# Side-chain swaps in a minibinder against MraZ

The starting design is a 92-residue helical minibinder that lays helices 1 and 3 against its target, the transcriptional regulator MraZ from Yersinia pestis bv. Antiqua.

Target sequence: MFRGATMVNLDSKGRLAVPTRYRESLNEESQGQMVCTIDLHQPCLLLYPLPEWEIIEQKLSRLSSMNPAERRVQRLLLGHASECQMDGAGRLLIAGTLRQHAGLNKEVMLVGQFNKFELWDEQTWYQQVKDDIDAEQSTQEPLSERLQGLSL

Starting binder sequence: SPEAEARLARELDAEIQRVLQGLQEARRLDDEEALKLYKRLLRGLEDVIRRVRESPSPHSRKFRSIAMFAQYIYNNIQDIYEQVEEEYRASQ

Binder residues L20, L23, F69, Y72, I73 and N76 gather around target Y126, which lies on a helix. To one side, binder helix 1 reaches target M7, E107 and E122; to the other, binder helix 3 runs past target I133 and Q137. All structures and outcomes here are computed predictions, not measurements.

## Mutant 1: R64L+N76L

Problem: On binder helix 3, R64 hydrogen-bonds to target Q137 and N76 rests on target Y126. Would R64L+N76L leave the binder binding any differently from the starting design?

Solution: No, essentially no differently, as predicted. Each leucine lies against its predecessor's partner, so nonpolar contact may offset the lost hydrogen bond. The start remains the running best.

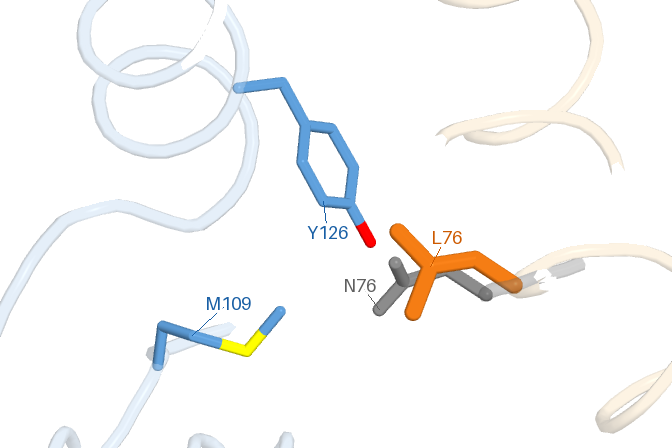
N76L beside target M109 and Y126, with the old side chain gray, the new one orange and target residues blue. Here and below, any dashes link polar atoms that lie close in one sampled model; a bond that most other predictions lack is treated as absent in the text.

## Mutant 2: L20V+R27W

Problem: On helix 1, L20 touches target Y126 and makes a backbone hydrogen bond to target Q123. R27 contacts target M7 and E107 and forms a salt bridge with target E122. Should we expect L20V+R27W to leave binding intact, or change it?

Solution: Change it, for the worse, in the prediction. Valine preserves the leucine's contacts. Tryptophan adds target N9 but cannot form the salt bridge, a plausible cost, though neither swap is tested alone.

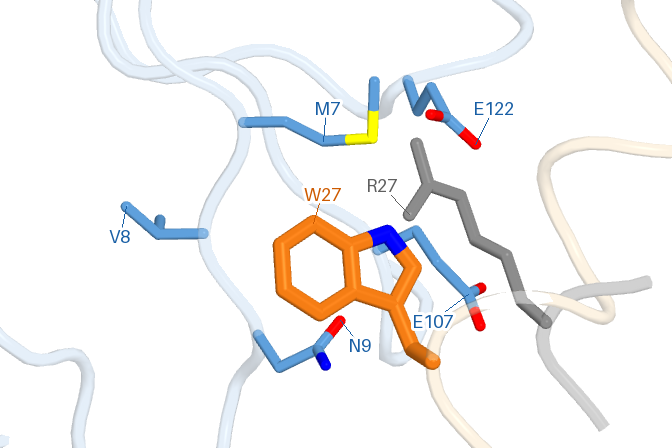
R27W with target M7, V8, N9, E107 and E122.

## Mutant 3: R27H+R28K

Problem: Binder R27 pairs with target E122, and its neighbor R28 with target E107. How does binding shift, if at all, with R27H+R28K?

Solution: Predicted binding shifts upward, and this becomes the running best. H27 fits against target M7, E107 and E122, hydrogen-bonding to the last, while K28 has no lasting contact. A compact polar ring may suit this spot better than a long, flexible arginine, but the gain belongs to the pair.

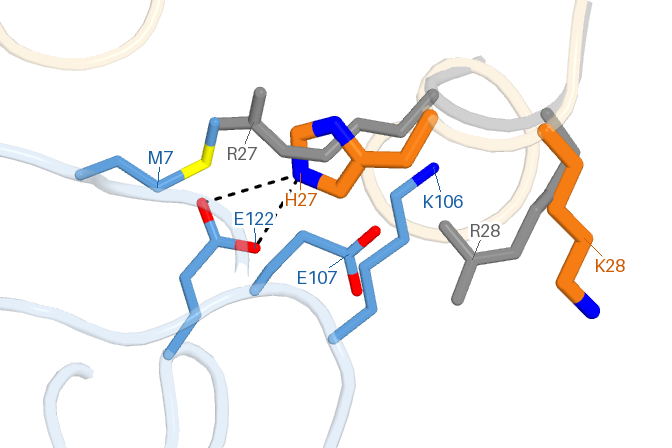
R27H+R28K with target M7, K106, E107 and E122.

## Mutant 4: R61Y+F69Q+N76M

Problem: Along helix 3, R61 grazes target Q137 and S138, F69 nestles among target Y126, V129, K130 and I133, and N76 meets target Y126. Would R61Y+F69Q+N76M bind any differently from the running best?

Solution: Yes, far more weakly, by prediction. The binder cannot be placed reliably, so its new contacts are unknown. Replacing a central hydrophobic ring with a polar amide is the likeliest cause among the three swaps.

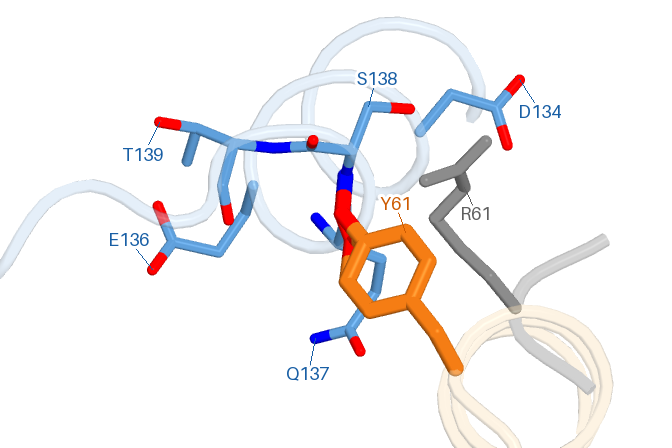
R61Y with target D134, E136, Q137, S138 and T139.

## Mutant 5: S65F

Problem: The small S65 on helix 3 lightly brushes target I133, D134 and Q137. Should we expect S65F to preserve binding, or change it?

Solution: Change it, much for the worse, in the model. The ring contacts target I133, E136 and Q137, but binder L23 and N76 lose target Y126, and H27 loses target M7. The added bulk probably levers the binder out of position.

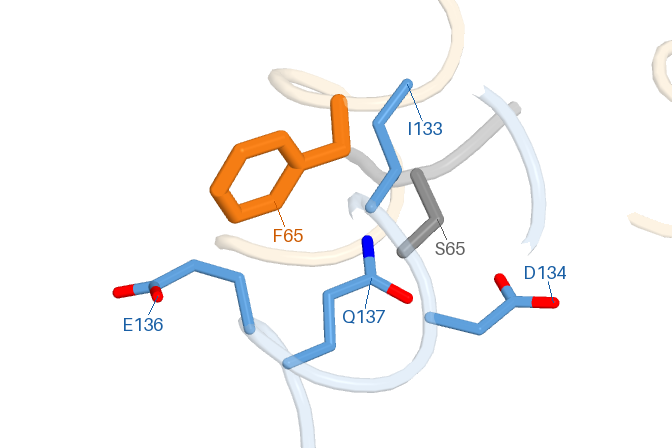
S65F with target I133, D134, E136 and Q137.

## Mutant 6: R61H+N76W

Problem: Binder R61 skims target Q137 and S138, while N76 lies against target Y126. What happens to binding, if anything, with R61H+N76W?

Solution: Computed binding hardly shifts, and neither swap is kept. H61 hydrogen-bonds to the backbone of target Q137, and W76 spreads over target A5, M109 and Y126, hydrogen-bonding to the tyrosine. However, binder F69 and Y72 lose that tyrosine, so gains and losses may cancel.

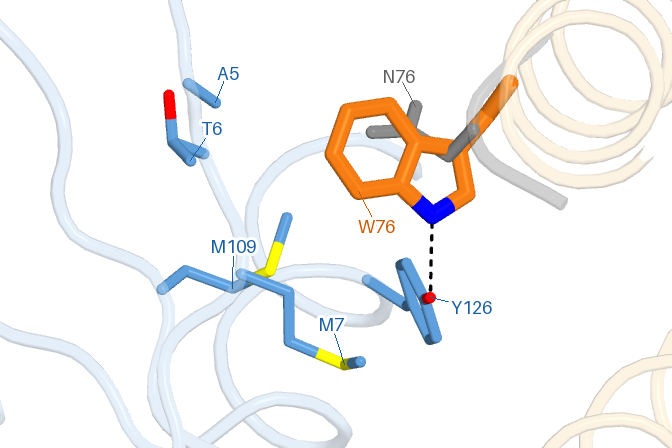
N76W with target A5, T6, M7, M109 and Y126.

## Mutant 7: Q24S+R64H

Problem: Q24 on helix 1 leans on target Q123, and R64 hydrogen-bonds to target Q137. Would Q24S+R64H make the binder bind any differently?

Solution: Yes, it is predicted to bind far more weakly. S24 scarcely reaches the target, and H64 touches target Q137 without the hydrogen bond. Binder H27 also loses target M7 and its bond to target E122. Since mutant 1 tolerates losing R64, suspicion falls mainly on the shortened residue 24.

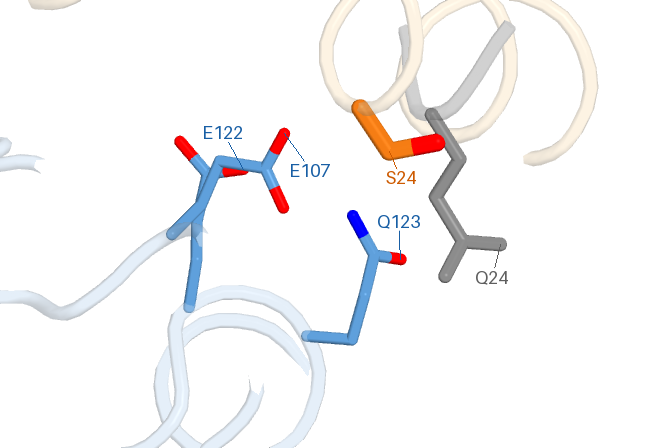
Q24S with target E107, E122 and Q123.

## Mutant 8: D79Q

Problem: D79 on helix 3 has no persistent contact with the target. Should we expect D79Q to leave binding intact, or change it?

Solution: Change it, slightly for the better, as computed, and the swap joins the running best. Q79 only grazes target A5, so contacts explain little. Removing a negative charge may help in approaching a site with several acidic residues.

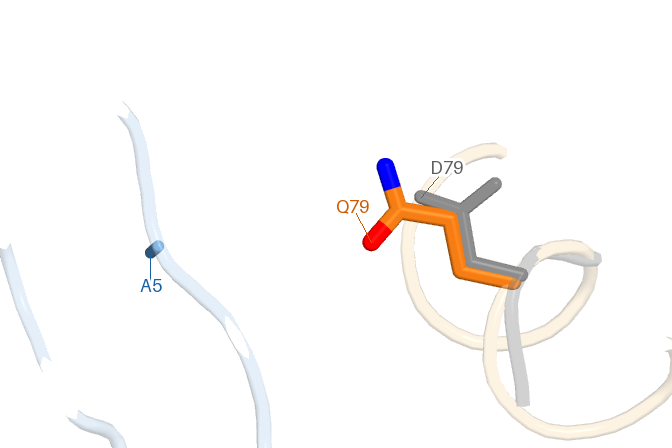
D79Q with target A5.

## Mutant 9: Q24P+H27R+N76S

Problem: Binder Q24 touches target Q123, H27 sits among target M7, E107 and E122, and N76 meets target Y126. How does binding shift, if at all, with Q24P+H27R+N76S?

Solution: Predicted binding shifts sharply downward. R27 restores the salt bridge to target E122, but P24 and S76 make only glancing contact. Proline lacks the backbone NH that a helix uses for hydrogen bonding and may distort helix 1, though all three swaps could contribute.

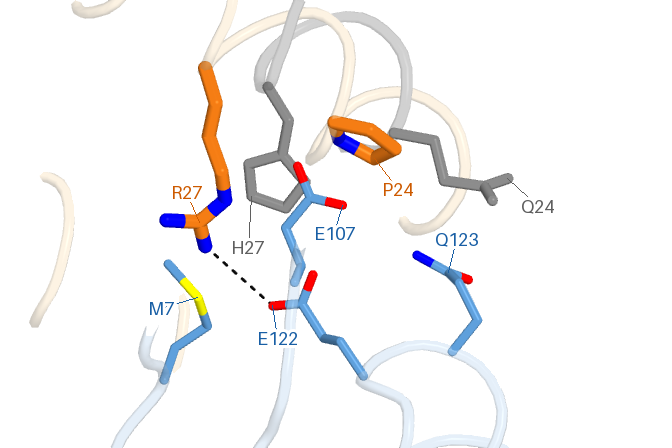
Q24P+H27R with target M7, E107, E122 and Q123.

## Mutant 10: R40E

Problem: R40 sits on helix 2 without a regular target partner. Would reversing its charge with R40E alter binding relative to the running best?

Solution: No, modelled binding is essentially the same, and the swap is set aside. E40 finds no partner either, which probably explains the indifference. Binder R64 loses its hydrogen bond to target Q137 at no evident net cost.

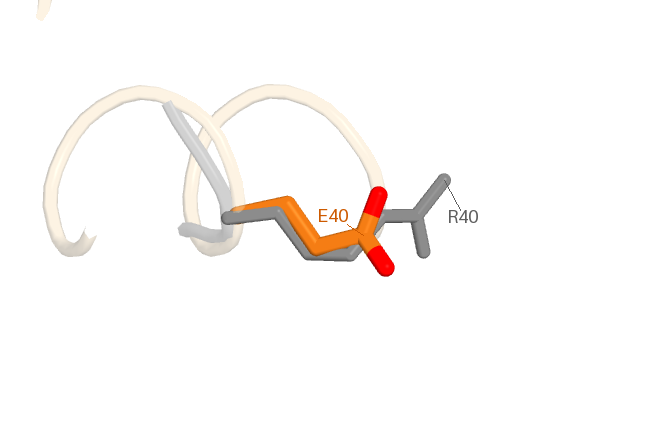
R40E, with no target residue near enough to draw.

## Mutant 11: Y72F

Problem: Y72 on helix 3 hydrogen-bonds to target W125 and presses against target Y126 and V129. Should we expect Y72F to preserve binding, or change it?

Solution: Change it, for the worse, in the prediction. F72 touches all three residues but lacks the hydroxyl. Because that group is the only chemical difference, its hydrogen bond probably matters.

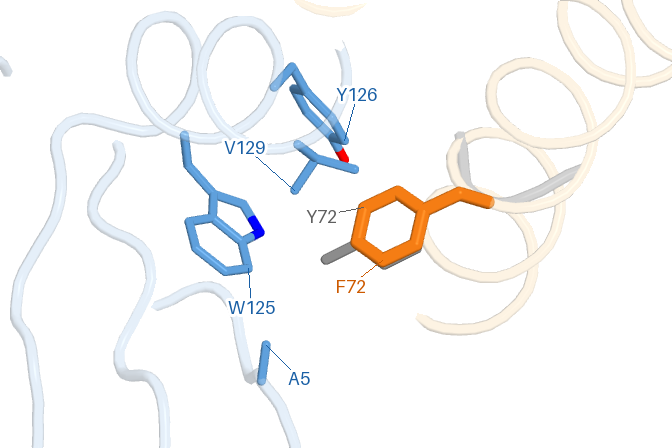
Y72F with target A5, W125, Y126 and V129.

## Mutant 12: L23Y+Y72I+N76V

Problem: Binder L23, Y72 and N76 all flank target Y126, and Y72 also bonds to target W125. Which way does binding move, if at all, with L23Y+Y72I+N76V?

Solution: Computed binding falls steeply, and no dependable bound arrangement emerges. Enlarging one side chain while adding two beta-branched residues may wreck the fit around target Y126. The hydroxyl at binder position 72 is also gone, but the effects cannot be separated.

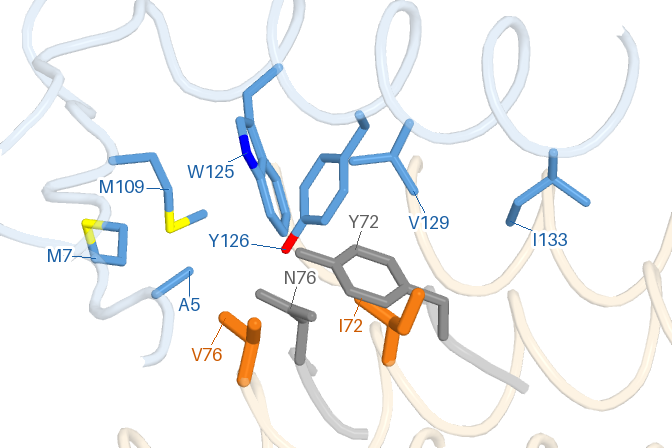
Y72I+N76V with target A5, M7, M109, W125, Y126, V129 and I133.

## Mutant 13: R40E+R61P+M68I

Problem: Binder R40 has no stable contact, R61 touches target Q137, and M68 lies on target I133 and Q137. Would R40E+R61P+M68I bind any differently from the running best?

Solution: Yes, slightly more strongly, by prediction, and all three swaps are carried forward. P61 and I68 keep the same partners, E40 still has none, and binder S65 settles against target Q137. R40E alone is neutral, so the gain may come from stiffer side chains at 61 and 68. Proline is often tolerated near the start of a helix, as here.

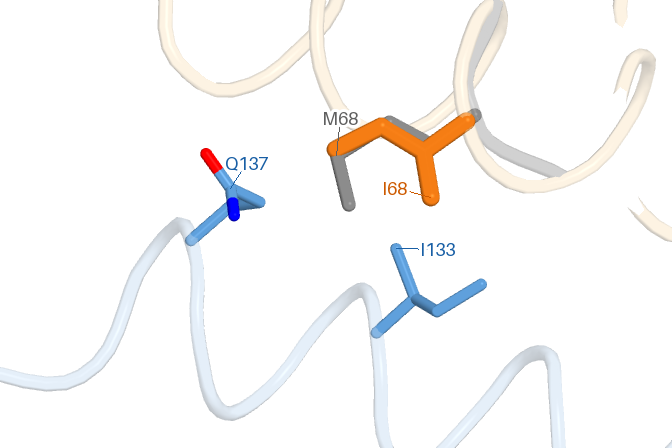
M68I with target I133 and Q137.

## Mutant 14: K28R+S57A+I80Q

Problem: Binder K28 and the loop residue S57 lack consistent contacts, while I80 on helix 3 brushes target M7 and E122. Should we expect K28R+S57A+I80Q to leave binding intact, or change it?

Solution: Leave it intact, as modelled, and the running best stands. R28 and A57 stay unengaged. Q80 rests on target M7 and hydrogen-bonds to target E122, but binder H27 loses that methionine, suggesting an even trade.

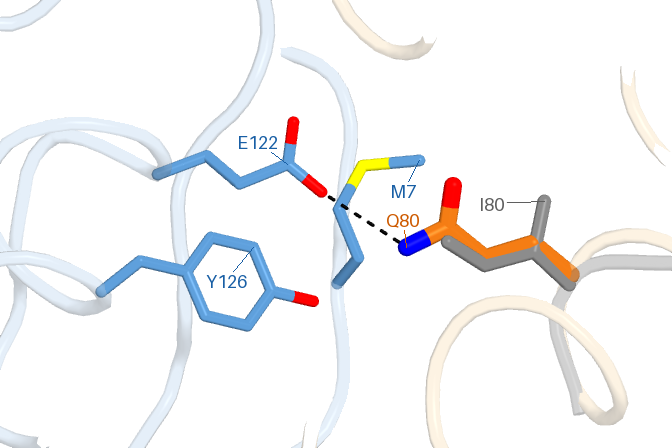
I80Q with target M7, E122 and Y126.

## Mutant 15: L23V+Q79Y

Problem: L23 on helix 1 sits against target Y126, and Q79 on helix 3 just reaches target A5. How does binding shift, if at all, with L23V+Q79Y?

Solution: Predicted binding shifts downward. V23 loses target Y126 and only skims target E122, while Y79 finds no firm contact. Valine is probably too short to do the leucine's job, though giving up Q79 may also cost something.

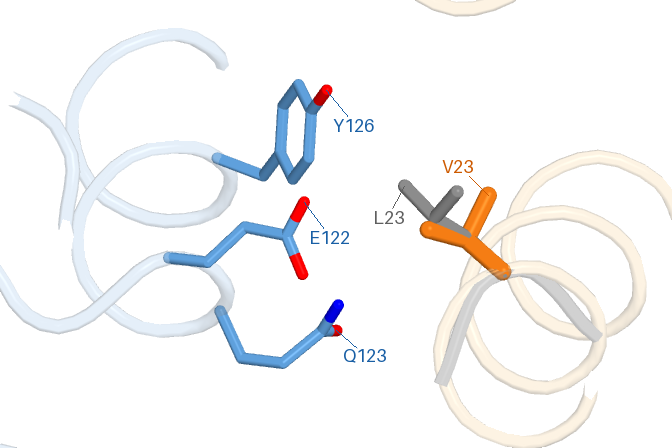
L23V with target E122, Q123 and Y126.

## Mutant 16: E5A+S57A+I80Q

Problem: Binder E5 on helix 1 and S57 in the loop have no regular partners, and I80 grazes target M7 and E122. Would E5A+S57A+I80Q bind any differently from the running best?

Solution: No, essentially no differently, as computed, and none is kept. Neither alanine engages the target. Q80 again bonds to target E122 and takes over target M7 from binder H27, supporting the idea of an even exchange.

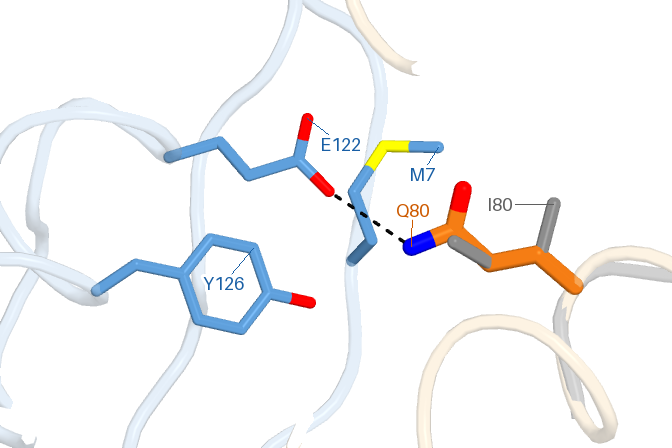
I80Q beside target M7, E122 and Y126.

## Mutant 17: Q24S+R64E+F69E

Problem: Binder Q24 meets target Q123, R64 bonds to target Q137, and F69 contacts target Y126, V129, K130 and I133. Should we expect Q24S+R64E+F69E to preserve binding, or change it?

Solution: Change it, greatly for the worse, in the prediction, with no trustworthy placement of the binder. Burying glutamate at position 69 against a largely hydrophobic patch is probably costly. Q24S also appears in mutant 7 and may share the blame.

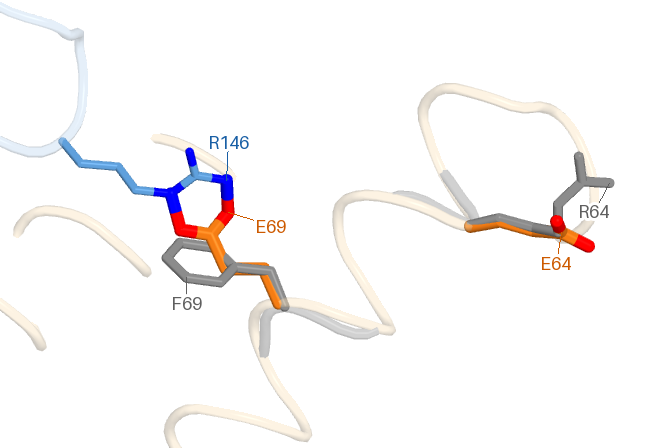
R64E+F69E with target R146, the old binder laid onto the new pose.

## What MraZ wants from a binder

The overall best is mutant 13, which carries R27H+R28K+R40E+R61P+M68I+D79Q. Its interface is confidently modelled, and it is predicted to bind far better than the start.

Final binder sequence: SPEAEARLARELDAEIQRVLQGLQEAHKLDDEEALKLYKELLRGLEDVIRRVRESPSPHSPKFRSIAIFAQYIYNNIQQIYEQVEEEYRASQ

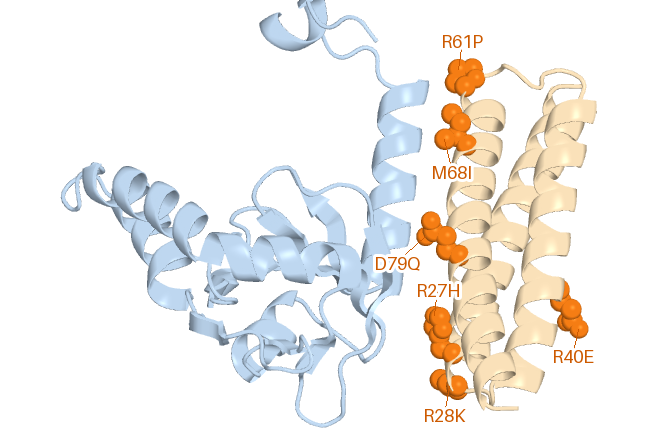
The final complex, with the target pale blue, the binder pale orange and side chains that differ from the start as orange spheres.

The predictions favor a snug hydrophobic cluster around target Y126: leucines at binder positions 20 and 23, phenylalanine at 69, and tyrosine at 72, whose hydroxyl reaches target W125. Beside it, they favor glutamine at 24 against target Q123 and histidine at 27 bonded to target E122. Along helix 3, they favor a small residue at 65, a nonpolar one at 68 and, slightly, glutamine over aspartate at 79. Of these preferences, only those at 65, 72 and 79 rest on single swaps.

Binder positions 61, 64, 76 and 80 accept some variety, but extra contacts bring no predicted gain where existing ones are lost. The predictions argue against bulk at 65, removing the hydroxyl at 72 and, from combined swaps, a polar or charged residue at 69, serine or proline at 24, and resizing the leucine at 23.